User: What is the target, and where does the binder sit on it?

Model: The target is a tail assembly chaperone, or possibly one domain of it. The site combines a methionine-rich helical surface with neighbouring loops that carry several polar and acidic residues. Every structure and binding outcome here comes from computation, with no measurement behind it.

User: Here is the target sequence: MAAKNDDLRVGYDIVFADGATRKIKPLTIRQLRSFMKVMDKMQDLDTEDTTQSMSDEDIDNMVEAAAIALSKVDKELSEDSDALEDALDLRCFGALMAASMGNDPNLDQ

The starting binder is a nanobody, numbered sequentially along its chain: QVQLVESGGGLVQPGRSLRLSCAASGYPLVLVDIAWYRQAPGKQRELVASISMYGSIDYADSVKGRFTISRDNGKNTVYLQMNSLKPEDTAVYYCNVRRKDYWGQGTQVTVSS

Predicted complex (target, then binder):
Amino acid sequence: MAAKNDDLRVGYDIVFADGATRKIKPLTIRQLRSFMKVMDKMQDLDTEDTTQSMSDEDIDNMVEAAAIALSKVDKELSEDSDALEDALDLRCFGALMAASMGNDPNLDQ
Amino acid sequence: QVQLVESGGGLVQPGRSLRLSCAASGYPLVLVDIAWYRQAPGKQRELVASISMYGSIDYADSVKGRFTISRDNGKNTVYLQMNSLKPEDTAVYYCNVRRKDYWGQGTQVTVSS
């Protein structure tokens, strides 16, 4: 159901690990292109590797993806990787990814 | 290493509800697509529900409107809420990382009067 007034719920409010709430909208096409390239680097989970675990490189890629998603919402945070790492946890990262793709991060069940 | 543990199965009467959990360790579920499958005796394993890393959800026609998949990335756990259970839902339920051969050991759901 589309809203008719200026106060459209275009994005989703997400509480980050630094305690701040940010409204995350679907990515622009420019952001999406860069975002998906970063995310593709993390999709190499090998079922034959019994020692598979989350690497520092995986964490760096998560932070980079978040920076892309936040570049139009909180530019200063997006450009400060140390601060961004402190603002992220796995819960809010998952919400950020869903909202960035236009999906409800808190799906109504 | 990645481990998936299903729980929450049991014996219930038709019309009742169960909630299955798939708890993961060794890798964050936020970075993968997760699915629930089920296998009844003498039948092939079938897809029940899936949730992508981006929150996109699909259901098998036989469970739409009755089952709900959800994910709690903070607990690294995926859930399957199963309402209005029928004898036909009797099966071992497995969670799986899609496009990868990571499976849990399964949890038995039996729907019988």

What holds them together at first?

Model: In the model, the binder's CDR1 rests Y27, P28, V30 and L31 on a mostly hydrophobic patch that includes the target's L45, M54, M62 and F93. In CDR2, Y54 lies among the target's F35 and nearby methionines, while CDR3 reaches the target's loop around T47. Each trial edits the best design so far, called the template, and is compared with it.

User: The first trial pairs I57L in CDR2 with Y102K in CDR3. In which direction do they push predicted binding?

Model: Nowhere much; it stays put. The binder's I57 packs against the target's L107 and its Y102 against T47, and neither replacement keeps a stable contact. The binder's M53 picks up the target's M39, which may compensate. The template is unchanged.

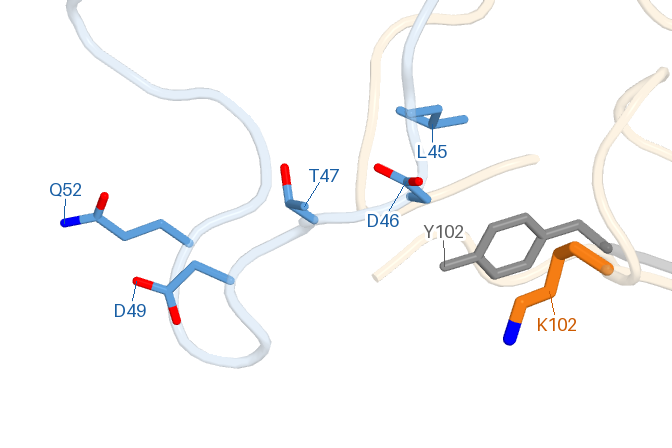
Y102K is shown near the target's L45, T47 and D49, with the old side chain gray, the new one orange and target residues blue. Only one of the repeated predictions is pictured each time, with dashes for its possible hydrogen bonds; a bond that most other predictions lack is treated as absent in the text.

User: Is predicted binding gained or reduced with V30L in CDR1 and D101Y in CDR3?

Model: Reduced. In the template, the binder's V30 sits against the target's F93, and D101 only grazes T47. With both enlarged, no reliable binding pose emerges, so the loss cannot be assigned to either edit. Both are dropped.

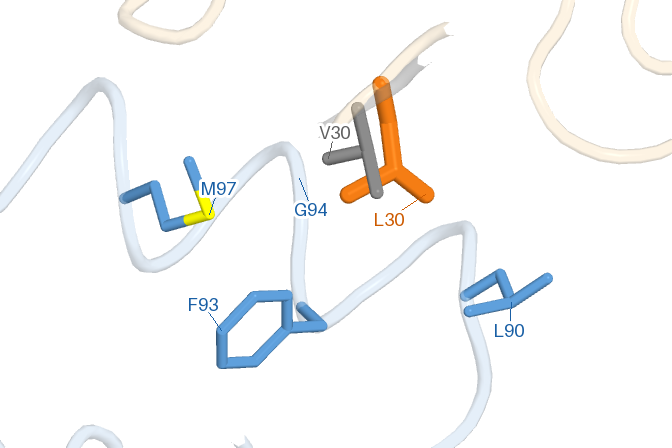
V30L is shown with the target's L90, F93, G94 and M97.

User: Would V30Y alone be expected to disrupt binding?

Model: Yes, predicted binding is severely disrupted. The valine's contact with the target's F93 gives way to a complex that cannot be placed with confidence. A plausible inference is that this spot beside the helix has too little room for a tyrosine ring. Valine stays.

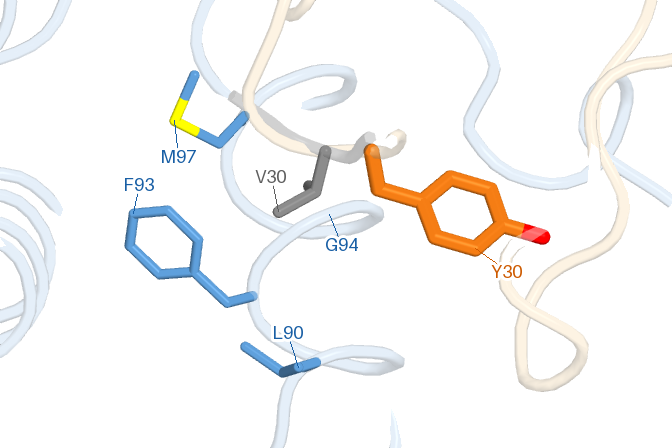
V30Y is shown with the target's L90, F93, G94 and M97.

User: Which way does L31I, in CDR1, push modelled binding?

Model: Downward. The binder's leucine reaches the target's M42, M54 and M62, whereas isoleucine merely brushes M42 and F93. The binder's Y102 also loses the target's T47. Isoleucine branches closer to the backbone, which probably keeps its bulk from reaching the methionines. Leucine is retained.

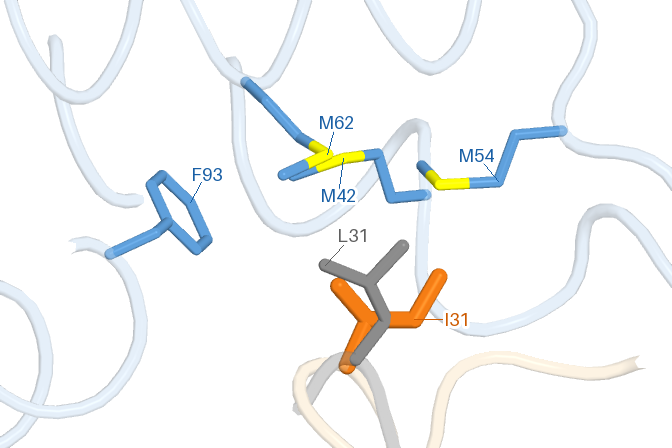
L31I is shown among the target's M42, M54, M62 and F93.

User: Do the predictions show a gain or a loss with Y27F and L31F, both in CDR1?

Model: Neither; binding is about unchanged. The binder's F31 keeps the target's M42, M54 and M62 and adds F93, consistent with flexible methionines accommodating a ring. The binder's position 27 trades the target's L45 and S53 for T47. Elsewhere, the binder's V2 meets T47 and its R19 forms a salt bridge with the target's D108. The extra contacts bring no net benefit, and the template stands.

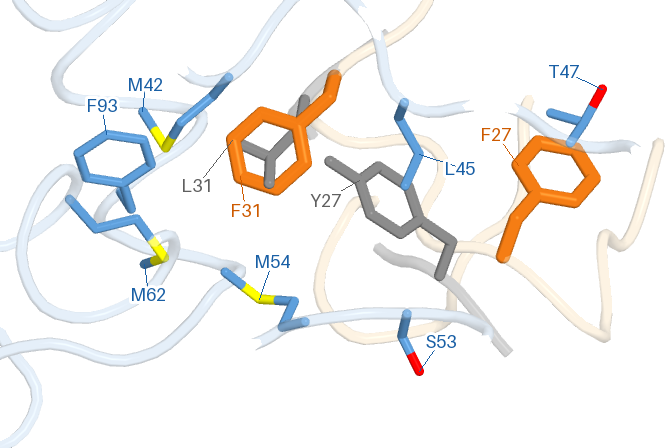
L31F and Y27F are shown with the target's M42, L45, T47, S53, M54, M62 and F93.

User: Would G26T in CDR1 with M53F in CDR2 disrupt binding in the model?

Model: Yes, predicted binding weakens. The binder's G26 lightly touches the target's Q52 and S53, while threonine holds no lasting contact. At binder position 53, phenylalanine leaves the target's M97 for M39 and Q43. The binder's Y102 loses T47 too. Either edit could be responsible, and neither is kept.

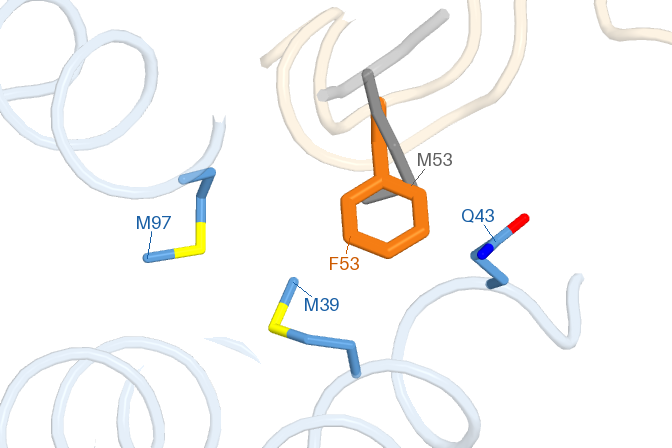
M53F is shown with the target's M39, Q43 and M97.

User: Where do M53L and G55Y, both in CDR2, take predicted binding?

Model: Upward. The binder's G55 only skims the target's N103 and L107, but tyrosine packs against A98 and P105, small nonpolar surfaces that suit a flat ring. The binder's L53 exchanges methionine's packing on M97 for glancing contacts with the target's M39, Q43, G94 and M97. The new ring is an appealing explanation, though no variant separates the edits. Both enter the template.

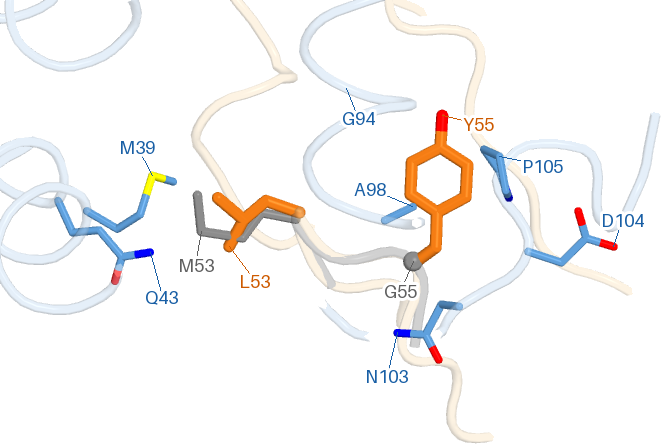
G55Y and M53L are shown with the target's M39, Q43, G94, A98, N103 and P105.

User: Is computed binding gained or reduced with V32I in CDR1?

Model: Gained. The binder's valine hardly reaches the target's L45, and isoleucine packs against it. One extra carbon seems to close a hydrophobic gap while preserving the branched shape. The binder's framework S70 loses the target's D108, but I32 is carried forward.

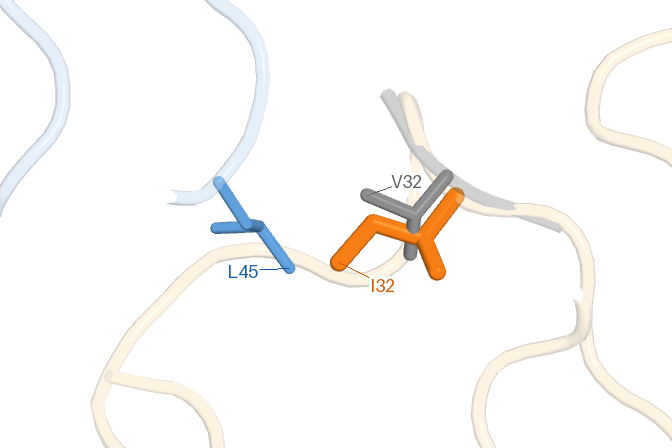
V32I is shown beside the target's L45.

User: Is P28M, in CDR1, predicted to disrupt binding?

Model: Yes, the model favors it less. The binder's proline rests on the target's M54, and methionine keeps that and adds L90. The binder's V2 and S70 also gain the target's T50 and D108, respectively. These contacts do not explain the decline; perhaps proline's rigidity helps shape the loop. Proline stays.

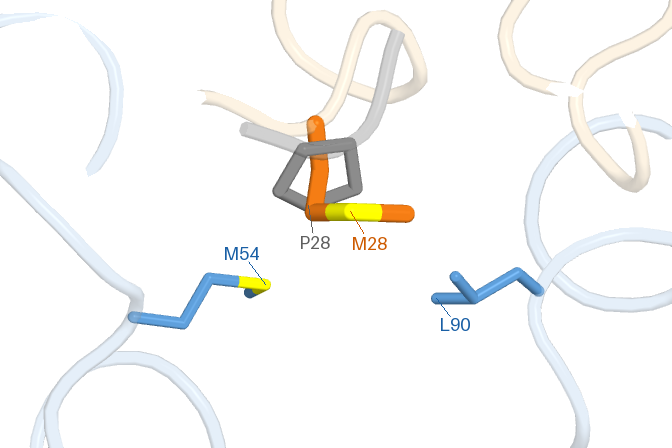
P28M is shown with the target's M54 and L90.

User: In which direction does V30Y push predicted binding on the current template?

Model: Sharply downward. The binder's V30 still leans on the target's F93, and tyrosine again leaves no dependable pose. The changes at binder positions 32, 53 and 55 do not appear to make room for it, so it is discarded.

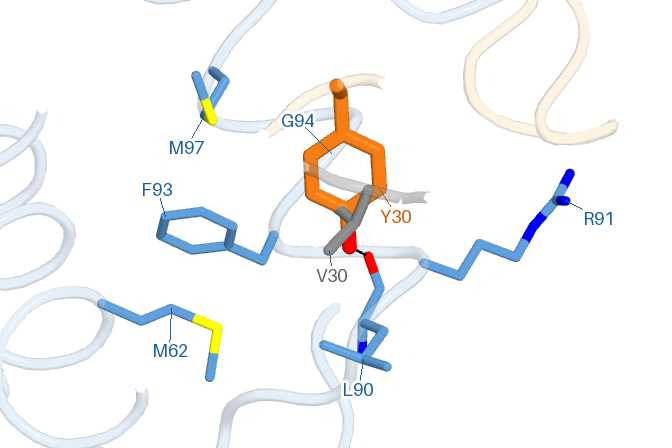
V30Y is shown with the target's M62, L90, R91, F93, G94 and M97.

User: Is modelled binding gained or reduced with S56K in CDR2?

Model: Greatly reduced. Serine and lysine at this binder position both make only a faint contact with the target's N103. The edit adds length and positive charge, but the contacts offer no explanation for such a drop. The template is unchanged.

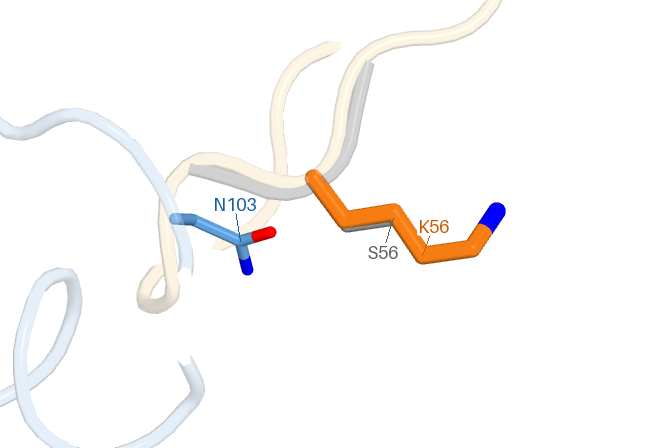
S56K is shown beside the target's N103.

User: Would V30Y and S56K together disrupt predicted binding?

Model: Yes, severely. No trustworthy pose remains to compare with the binder's V30 on the target's F93 or its S56 near N103. Each edit alone causes a large predicted loss on this template, and neither rescues the other. The pair is set aside.

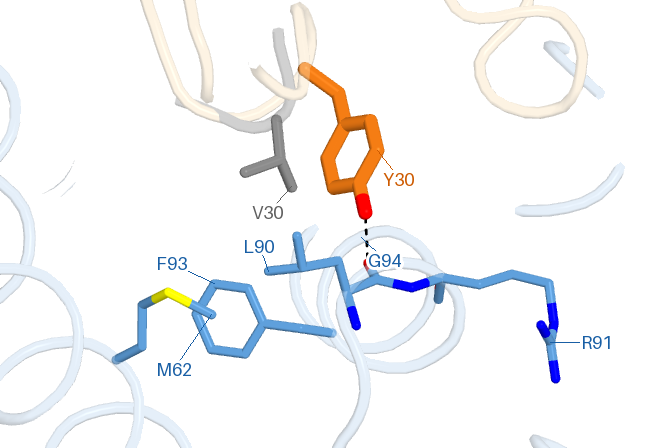
V30Y is shown with the target's M62, L90, R91, F93 and G94.

User: Which way does I34M in CDR1, combined with S56K, push computed binding?

Model: Upward. Neither isoleucine nor methionine at binder position 34 steadily touches the target, and K56 only brushes N103, as serine does. The new interaction lies elsewhere, in a salt bridge from the binder's K100 to the target's D44.

Since S56K alone fares much worse, I34M makes the difference when lysine is present, although it is never tried by itself. Position 34 typically points into a nanobody's core, so it may act by adjusting how the loops sit. Both edits join the template.

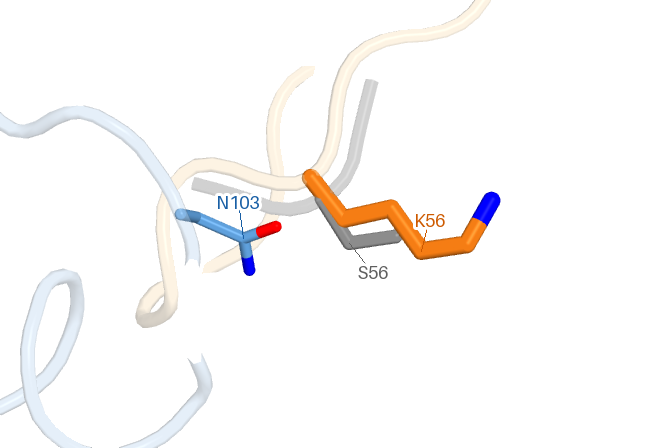
S56K is shown next to the target's N103.

User: Is predicted binding gained or reduced with P28M plus V30Y?

Model: Reduced, by a wide margin. The template sets the binder's P28 on the target's M54 and its V30 on F93, while the edited design finds no convincing pose. That matches the earlier tyrosine results, though methionine may contribute. Neither is kept.

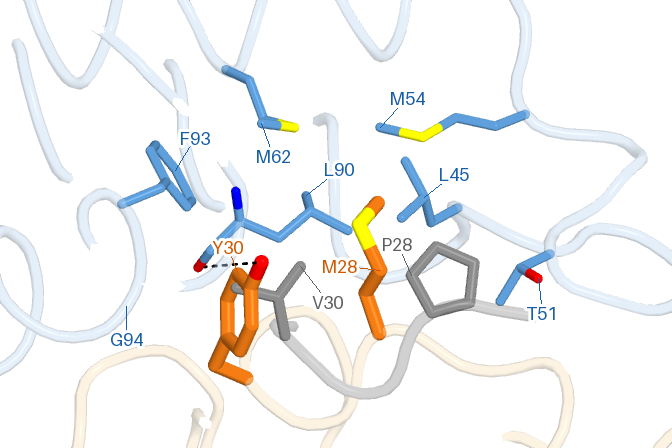
V30Y and P28M are shown with the target's L45, M54, M62, L90 and F93.

User: Would V30Y alone disrupt modelled binding now that the binder has M34 and K56?

Model: Yes, the predicted loss is again large. Replacing the valine that meets the target's F93 leaves the pose uncertain. Seeing this on different templates suggests a local size limit, so V30 remains.

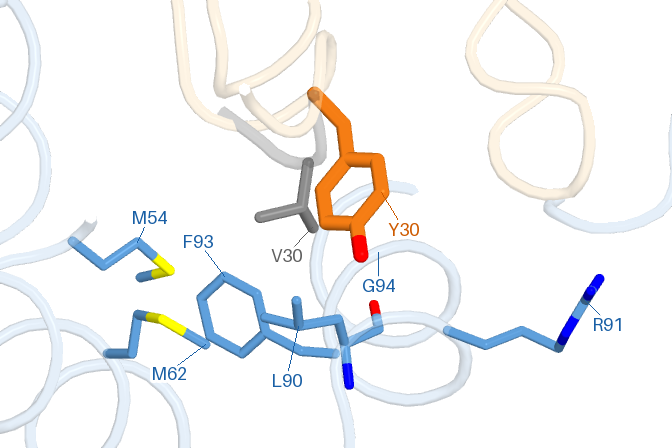
V30Y is shown with the target's M54, M62, L90, R91, F93 and G94.

User: In which direction do V30Y and I57T push predicted binding?

Model: Far downward. The template has the binder's V30 against the target's F93 and its I57 just touching L107; the variant has no credible pose. V30Y alone is enough for such a result, so little is learned about threonine. Both are dropped.

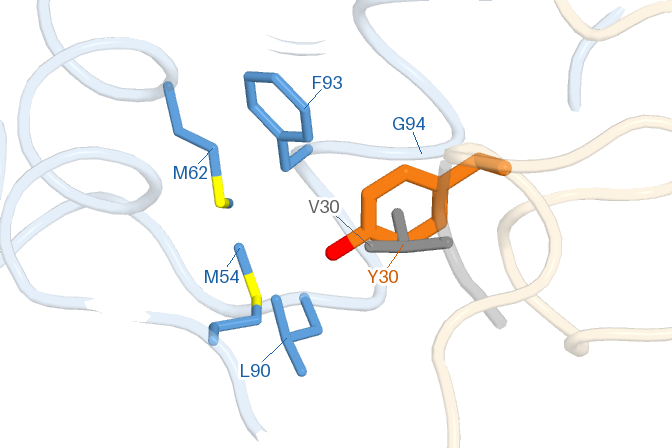
V30Y is shown with the target's M54, M62, L90, F93 and G94.

User: Is computed binding gained or reduced with P28M and I57T?

Model: Much reduced. The binder's M28 again adds the target's L90 to M54, while the smaller, polar T57 gives up the light contact with L107. The binder's Q1, Y27 and L31 also lose the target's T50, S53 and M62, respectively, suggesting that CDR1 sits less well. The template stays.

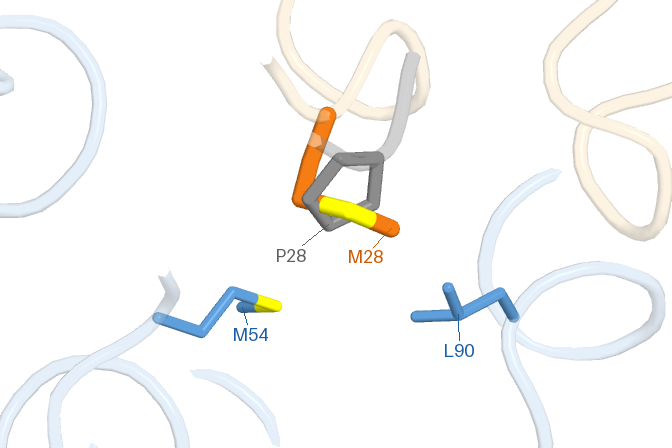
P28M is shown with the target's M54 and L90.

User: Would P28M by itself disrupt predicted binding on this template?

Model: Yes, heavily, so I57T is not needed for a large loss. Methionine reaches the target's L90 as well as proline's partner M54, but the pose shifts. The binder's L53 gains the target's Q43, and its D72 forms a salt bridge with R91. Meanwhile, the binder's Y27, L31 and V97 lose the target's S53, M62 and L45, respectively. Proline may hold CDR1 in a shape that serves its neighbours, and it is retained.

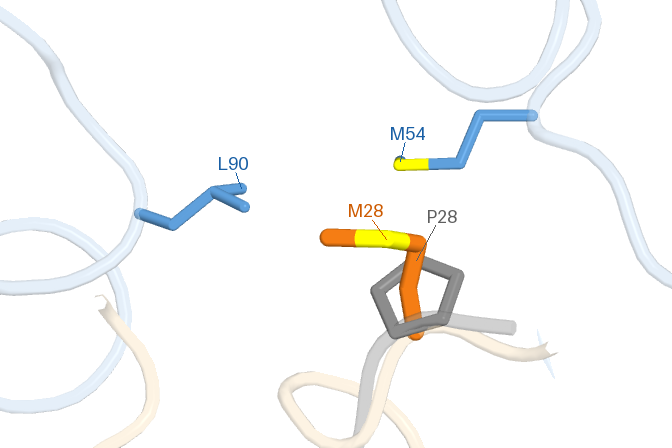
P28M is shown beside the target's M54 and L90.

User: Which design is best overall?

Model: The one carrying V32I, I34M, M53L, G55Y and S56K. It is predicted to bind far better than the start, with moderate confidence in the modelled interface.

Its sequence is: QVQLVESGGGLVQPGRSLRLSCAASGYPLVLIDMAWYRQAPGKQRELVASISLYYKIDYADSVKGRFTISRDNGKNTVYLQMNSLKPEDTAVYYCNVRRKDYWGQGTQVTVSS

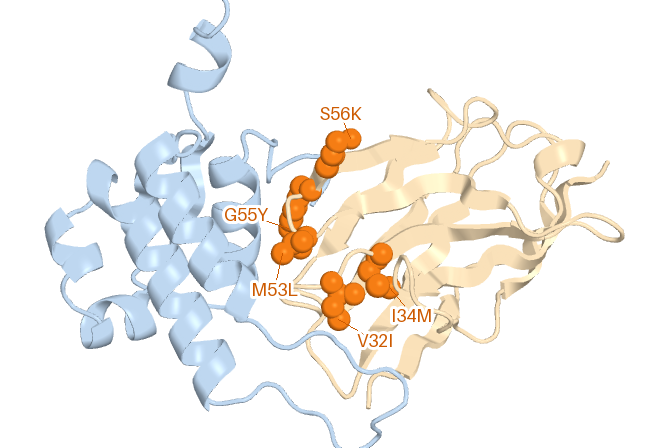
The whole final complex is shown with the target pale blue, the binder pale orange and the side chains that differ from the start as orange spheres.

User: What does this target want from a binder?

Model: The predictions favor closely fitted hydrophobic side chains in CDR1: rigid proline at 28 on the target's M54, compact valine at 30 on F93, leucine at 31 among M42, M62 and F93, and isoleucine at 32, which improves packing on L45. Phenylalanine at 31 appears tolerated alongside Y27F.

In CDR2, they favor the binder's Y54 on the target's F35, M97 and M101, with a backbone hydrogen bond to N103, and Y55, introduced with L53, on A98 and P105. The binder's Y27 and Y102 cover the target's loop from L45 to S53, where its K100 also hydrogen bonds to the L45 backbone and pairs with the acidic D44. Y54 and K100 are never varied, so their roles rest on modelled contacts alone.

The predictions argue against tyrosine at binder position 30, methionine at 28, isoleucine at 31, and lysine at 56 without M34. They favor added bulk where it fills a gap while preserving the fit of CDR1.